# A nanobody against a MarR family regulator

The target was a MarR family transcriptional regulator from Microbacteriaceae, and the binder was a 122-residue nanobody.

Target sequence: MDTLPQVDALRGVSRSAFGQSYRLELMLAIARSEDGLCTLTELAQQTGVAMSSLQRPFQSLVDVGLISPVPDADSRYRYFLRNPSAAWTWAVELASAAQAR

Starting nanobody: QVQLQESGGGLVQAGDSLRLSCTTSGSNFSMLSMGWFRQAPGEEREFGASIQLSIFIDYADSVKGRFTISRDNAKNTVYLQMNSLKAEDTAVYYCAAKDVLSRTKKYDFDYWGQGTQVTVSS

A model of the two together, with the target as the first chain:
């Protein structure tokens, strides 16, 4: 019985850490992405959060260099690459702290 | 190093339920992606279920709706609740783990338990 109630706690921690409700769960979905690749569509599907609610936190991650667009203009999917950073480890630690509440 | 130990396997009848447990030893259980795989004799090991960070849960189509994966971070334990068991579910069930930040493919796990036998009599 540990799978769903953590989302509200996760969002509380996300607001405290980033000022954005969905940023932490977005970062966690990116952190676990296969090969470090992701699309916003996949991330919305994985989190269950509407794309419109993810656009701002997603852009924040791009702006600070945590993810970068993959230059492939011929793809109908806009892929982003997860860049190395201590921020991903911190996101996992924040998730652990939220789940312990 | 992460070590995994499964328990809860056994012989049951078709339609029965069974709960598998997998206890980990090592730091940072909450930073592990956990999964259950199974292997029938003479077949390739197949994905059953996975859980990451308590919010990302995946199931193979063959078990979806019948099996439930969950985790208890305080006990360093992942569970597989198996309901409505069928003869086709007979297999050795393996607990698996990988670091959540790993850049591995979906089914490429780094740490494996010894397995526990589940046998479903028709």
């Amino acid at each position: 019985m540990d799978t769903l109630p953590q989302v509200d706690a996760l969002r509380g921690v996300s607001r405290s850490a980033f000022g954005q409700s969905y940023r932490l769960e977005l970062m966690l979905a990116i952190a676990r992405s296969e090969d470090g690749l992701c699309t916003l569509t996949e991330l919305a599907q994985q989190t269950g959060v509407a794309m419109s609610s993810l656009q701002r936190p997603f852009q924040s991650l791009v702006d600070v260099g945590l993810i970068s667009p993959v230059p492939d203009a011929d793809s109908r999917y806009r892929y982003f690459l997860r860049n190395p950073s201590a921020a991903w480890t911190w996101a996992v630690e924040l998730a652990s702290a939220a789940q312990a509440r | 190093q992460v070590q995994l130990q499964e328990s809860g396997g056994g012989l049951v009848q078709a339609g029965d339920s069974l709960r598998l447990s997998c206890t980990t030893s090592g730091s940072n259980f909450s930073m592990l992606s956990m999964g259950w795989f199974r292997q029938a004799p003479g077949e390739e090991r197949e994905f059953g279920a996975s859980i990451q960070l308590s919010i990302f849960i995946d199931y193979a189509d063959s078990v979806k709706g019948r099996f439930t994966i969950s985790r208890d971070n305080a006990k360093n334990t992942v569970y597989l609740q198996m309901n409505s068991l069928k003869a086709e579910d007979t297999a050795v069930y393996y607990c698996a783990a990988k670091d959540v930040l790993s850049r591995t493919k979906k089914y490429d796990f780094d740490y494996w338990g010894q397995g526990t036998q589940v046998t479903v009599s028709s």

The site on the target combined a helical surface, including L28, A29, A31, R32, W88 and V92, with an acidic loop at E34 and D35 and a strand residue, R82. At the start, the nanobody's CDR1 lay near target V92 and S96, CDR2 covered L28 and R32, and CDR3 reached from W88 to the acidic loop. Numbering is sequential along each chain and follows no antibody scheme. Every structure and every effect on binding described here was predicted by computation, and none was measured.

## The hydrophobic contacts of CDR2 and CDR3

The first mutant, L101Y in CDR3, was predicted to destabilize the complex relative to the starting design. The leucine had rested against target A31 and W88, with a backbone hydrogen bond to R82. The tyrosine mutant could not be placed reliably on the target, so it is only an inference that the larger ring fitted poorly.

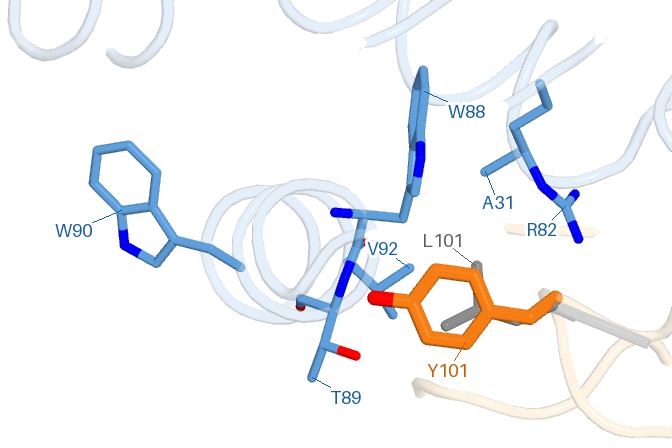
L101Y laid onto the earlier pose, with the old side chain in gray, the new one in orange and target residues, including A31, R82 and W88, in blue. The close-ups each come from a single predicted structure, whose polar contacts are dashed; the text follows the consensus of the predictions, so the two can differ.

With F56I in CDR2 and L101I in CDR3, predicted affinity fell. Binder F56 had lain across target L28, A29 and R32. Both replacements were hydrophobic, but isoleucine branches close to the backbone and presents a different shape. No dependable pose emerged to show which mutation mattered.

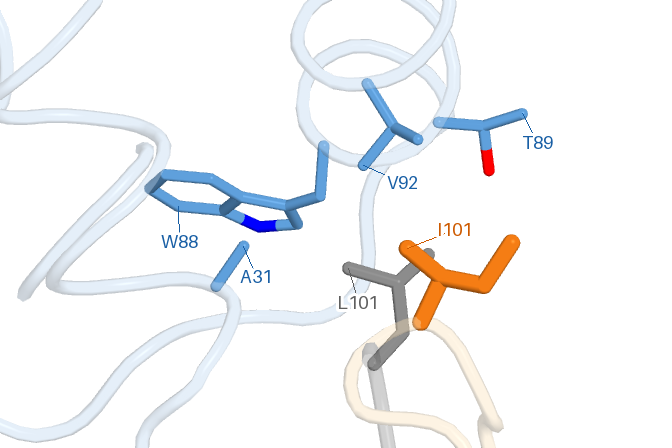
L101I beside target A31, W88, T89 and V92.

Pairing F56D with R103H in CDR3 also lowered predicted affinity. Binder R103 had contacted target D35 and hydrogen-bonded to the backbone of R82, despite their like charges. Histidine shortened that reach, while aspartate put a charge where an aromatic ring had been. Either could have hurt, but the binding geometry was too uncertain to say.

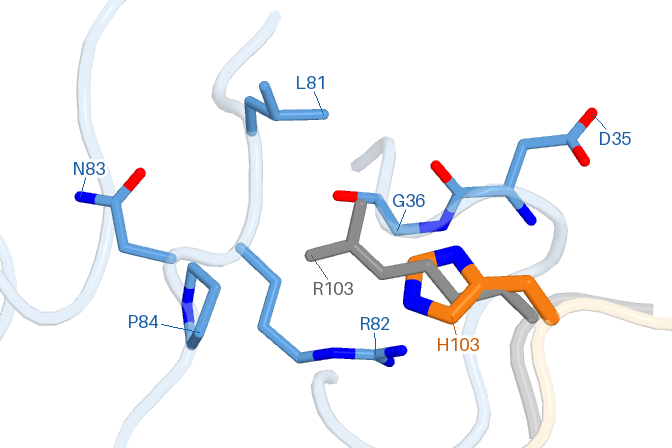
R103H near target D35, G36 and R82.

F56M on its own was predicted to destabilize the complex, leaving the starting design as the running best. A flexible methionine may be a poor substitute for a flat ring over target L28, A29 and R32, although again there was no trustworthy pose to inspect.

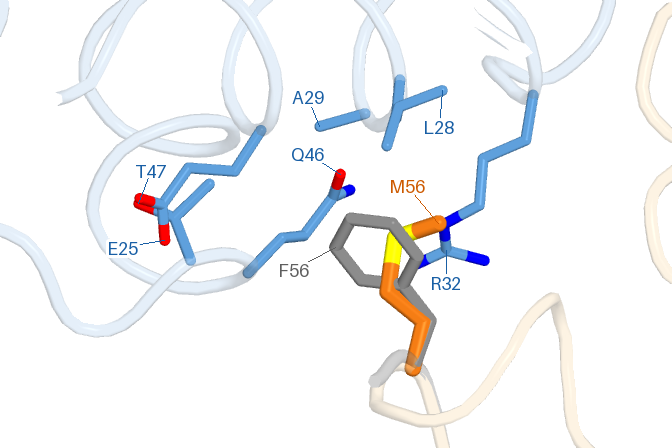
F56M laid onto the earlier pose, among target L28, A29, R32 and Q46.

Q52F, in CDR2, raised predicted affinity sharply. The glutamine had touched and hydrogen-bonded to target R32. Phenylalanine gave up the bond but stayed against R32 and extended onto L28 and A31, which suggests that covering this nonpolar patch was worth more. CDR3 adjusted too: binder T104 gained a backbone-to-backbone hydrogen bond with target D35, while binder L101 lost contact with target A31. This mutant became the running best.

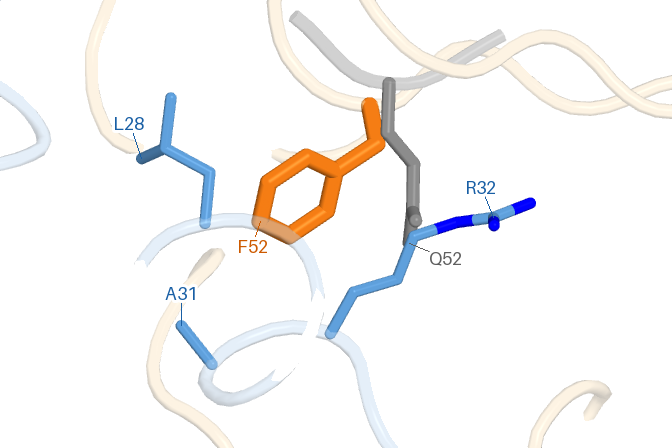
Q52F against target L28, A31 and R32.

## Around target R32 and the neighbouring helical surface

The next mutant combined S33E in CDR1 with K106R in CDR3 and was predicted to stabilize the complex. Binder S33 had made no steady contact, whereas the glutamate formed a salt bridge with target R32. At binder position 106, arginine kept the backbone hydrogen bond to target E34 but lost the lysine's packing there. Nearby, binder V100 moved from target V92 to R32, and binder F52 left target L28. The salt bridge is the most appealing explanation, though neither mutation was tested alone. Both were carried forward.

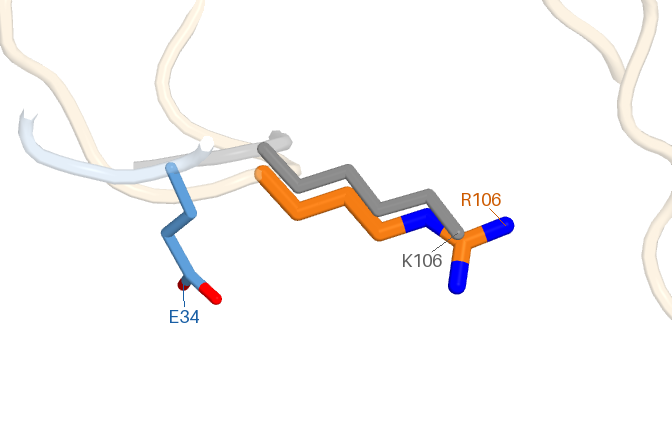
K106R next to target E34.

Predicted affinity fell with L101V. In the running best, the leucine touched target A31, R82 and W88 and made a backbone hydrogen bond to R82. Valine retained only the W88 contact. Being a carbon shorter, it probably could not span the gap between the helices and the strand, and leucine was kept.

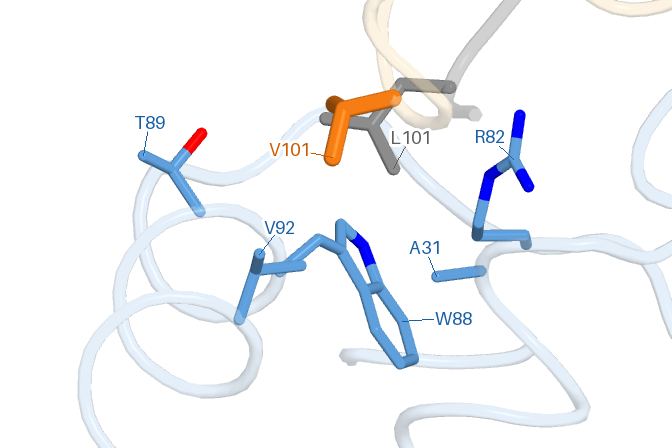
L101V with target A31, R82 and W88.

S54N in CDR2 and K98V in CDR3 together raised predicted affinity. The serine had made a backbone hydrogen bond to target Q99, while the asparagine only grazed Q6 and Q99. Binder position 98 had no persistent target contact before or after. Elsewhere, binder F56 reached target Q46 and binder V100 reached target A31, but a salt bridge from binder D58 to target R32 was among the losses. These contacts do not clearly explain the gain. Both mutations joined the running best.

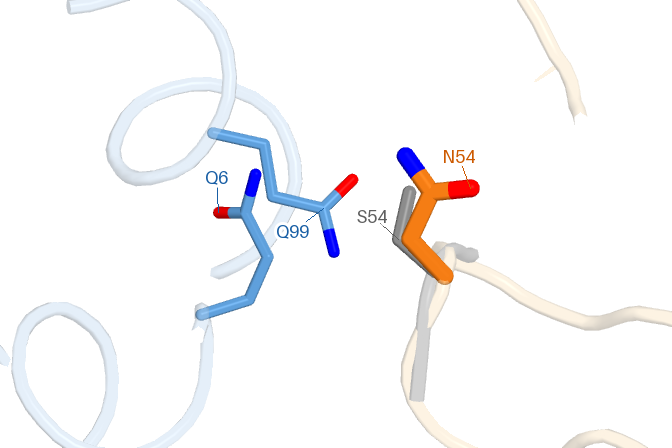
S54N near target Q6 and Q99.

## The acidic loop and the nonpolar patches

R103G was predicted to destabilize the complex. By now the arginine hydrogen-bonded to the backbone of target R32 and lay against E34, while its own backbone paired with that of D35. Glycine preserved only the backbone pairing, and the neighbouring binder T104 lost its bond to target D35. The long side chain seems to have helped seat CDR3, even close to the positive charge of target R32.

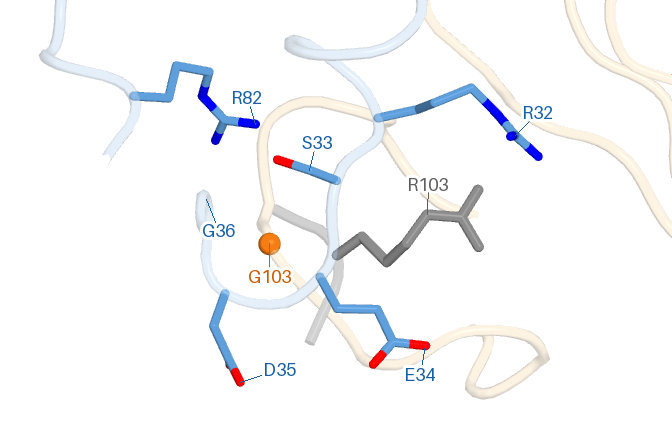
R103G beside target R32, S33, E34 and D35.

A steep fall in predicted affinity followed N54E and F56P, both in CDR2. The glutamate, like the asparagine before it, hardly reached target Q99. Proline lost the phenylalanine's contacts with target L28, A29, R32 and Q46 and merely brushed M1, while binder L53 and I55 came away from target V92 and L10, respectively. Removing the ring and constraining the backbone plausibly disturbed the loop, although the added charge may have contributed.

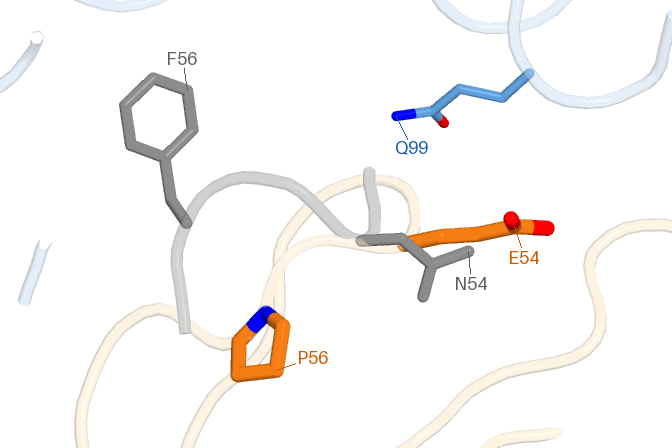
F56P and N54E with target Q99, the old binder laid onto the new pose.

The mutant carrying F56Y and L101E was predicted to destabilize the complex severely. Tyrosine kept the ring's contacts and added target T47 and a hydrogen bond to the backbone of E25. Glutamate traded the leucine's hold on target A31, R82 and W88 for a hydrogen bond to T89. A carboxylate is costly to strip of water in such nonpolar surroundings, which makes it a likely culprit, but the pair did not isolate its effect.

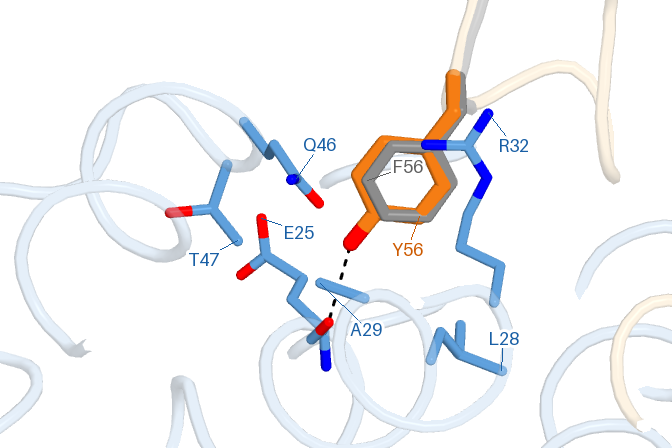
F56Y among target E25, L28, A29, R32, Q46 and T47.

V100F with R106N, both in CDR3, lowered predicted affinity. The valine had touched target A31 and R32, whereas the larger phenylalanine lay against A31, W88 and V92. Asparagine lost the backbone hydrogen bond to target E34, and the bond between binder T104 and target D35 went as well. The new aromatic packing, even with a salt bridge from binder R103 to target E34, apparently did not make up for the loosened backbone.

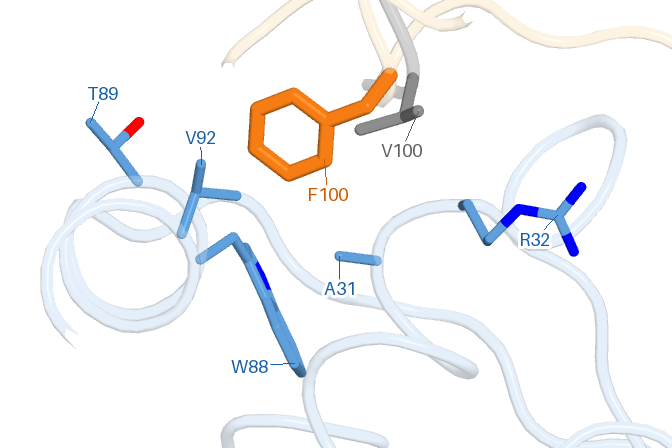
V100F near target A31, R32, W88 and V92.

When F56Y was combined with R103H, predicted affinity dropped a long way. Tyrosine again bonded to the backbone of target E25, this time without touching Q46. Histidine kept the backbone pairing with target D35 but lost the arginine's contacts with R32 and E34. Binder V100 and T104 also let go of target A31 and D35, respectively, so the damage may have involved both loops.

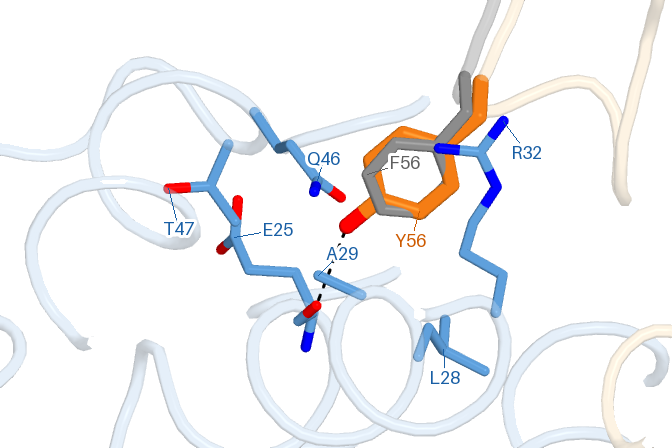
F56Y with target E25, L28, A29 and R32.

## Charged and polar residues along the interface

E33Q together with R103H was predicted to destabilize the complex greatly. Glutamine is close to glutamate in size but neutral, and the salt bridge to target R32 became a hydrogen bond. Histidine here retained the bonds to the backbones of target R32 and D35, though it lost E34. So large a fall with those bonds intact suggests that the charge at binder position 33 mattered.

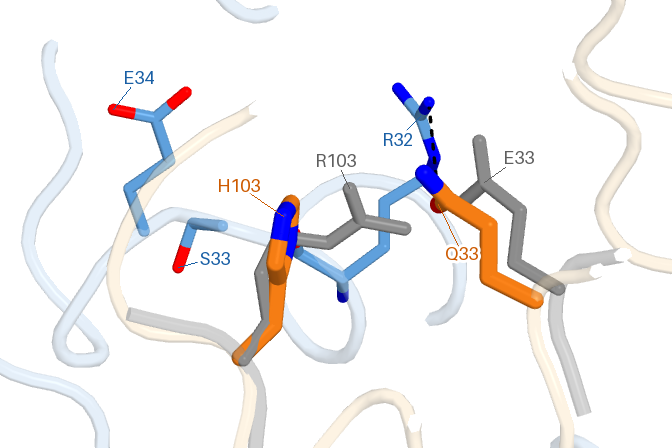
R103H and E33Q beside target R32, S33 and E34.

K105R left predicted affinity essentially unchanged. The lysine only skimmed target E34 and D35, and the arginine did the same with E34. Exchanging one positive side chain for another at so loosely engaged a position would be expected to matter little, and the mutation was not kept.

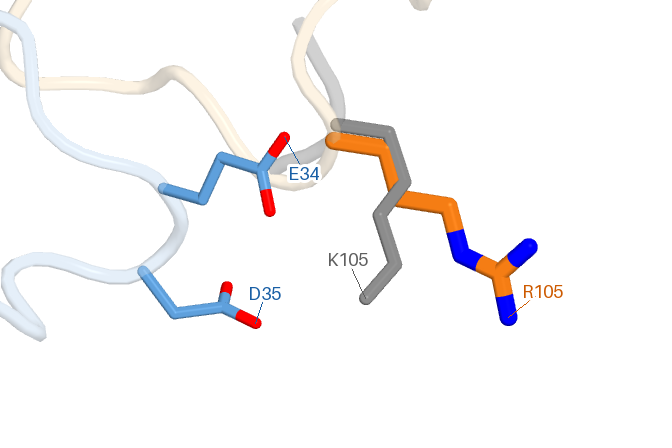
K105R near target E34 and D35.

T104V likewise made no appreciable difference to the predicted stability of the complex. Valine has nearly the shape of threonine, and the backbone-to-backbone hydrogen bond with target D35 survived. The hydroxyl therefore seemed dispensable, though the running best retained its threonine.

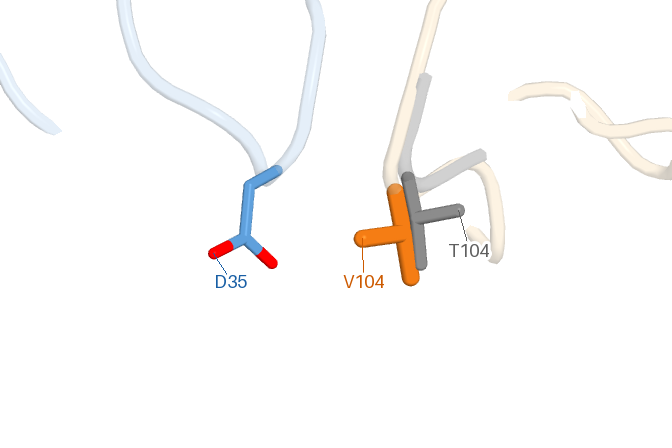
T104V next to target D35.

Predicted affinity fell sharply with E33W and N54K. Tryptophan lay against target R32 but could not reproduce the salt bridge. Lysine gained packing and a backbone hydrogen bond at target Q99, while binder L53 lost its own bond to that residue and its contact with target V92. Binder F56 also left target A29. The result fits a need for negative charge opposite target R32, although the rearranged CDR2 could share the blame.

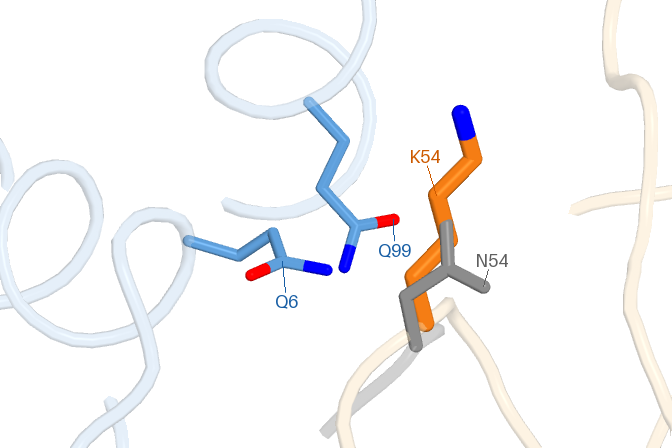
N54K with target Q6 and Q99.

R103H alone was predicted to destabilize the complex. Like glycine, histidine kept only the backbone pairing with target D35, and binder V100 and T104 again lost their links to target A31 and D35. Shorter and mostly neutral, it was presumably less suited than arginine to the acidic loop. The fall was smaller than when F56Y or E33Q accompanied it on the same background, implying that each of those carried a further cost.

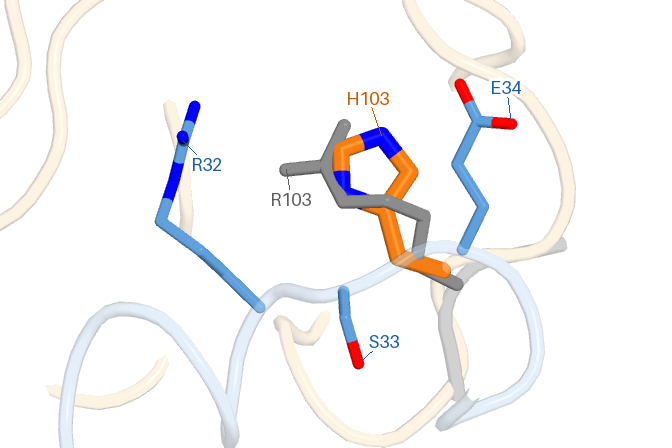
R103H beside target R32, S33 and E34.

## The whole interface

The best design overall carried S33E, Q52F, S54N, K98V and K106R. Its predicted affinity was far above that of the starting nanobody, and its interface was modelled with confidence.

Final nanobody: QVQLQESGGGLVQAGDSLRLSCTTSGSNFSMLEMGWFRQAPGEEREFGASIFLNIFIDYADSVKGRFTISRDNAKNTVYLQMNSLKAEDTAVYYCAAVDVLSRTKRYDFDYWGQGTQVTVSS

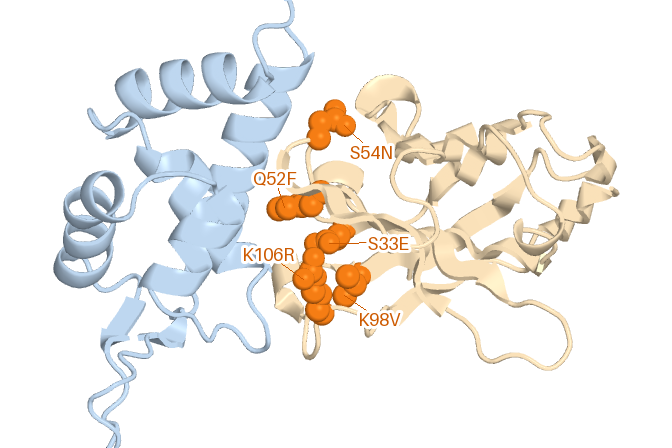
The final complex, with the target in pale blue, the binder in pale orange and the side chains that differ from the start as orange spheres.

The predictions favored a binder that surrounded target R32 with phenylalanines at positions 52 and 56 and a glutamate at 33. Q52F was the only gain traced to a single mutation, while the case for the glutamate rested on paired ones. In CDR3, they favored leucine at 101 to span target A31, R82 and W88, and arginine at 103 to lie along the acidic loop. Binder positions 104 and 106 held that loop through their backbones, and conservative replacements were tolerated at 104 and 105. The individual contributions of binder N54, V98 and R106 remained unresolved.

The changes to avoid, by these predictions, were reshaping binder L101, shortening R103, replacing F56 even with tyrosine, and removing the charge of E33. Extra side-chain contacts were generally a poor trade when they came with a loss of hydrophobic fit or of backbone bonding to the target's acidic loop.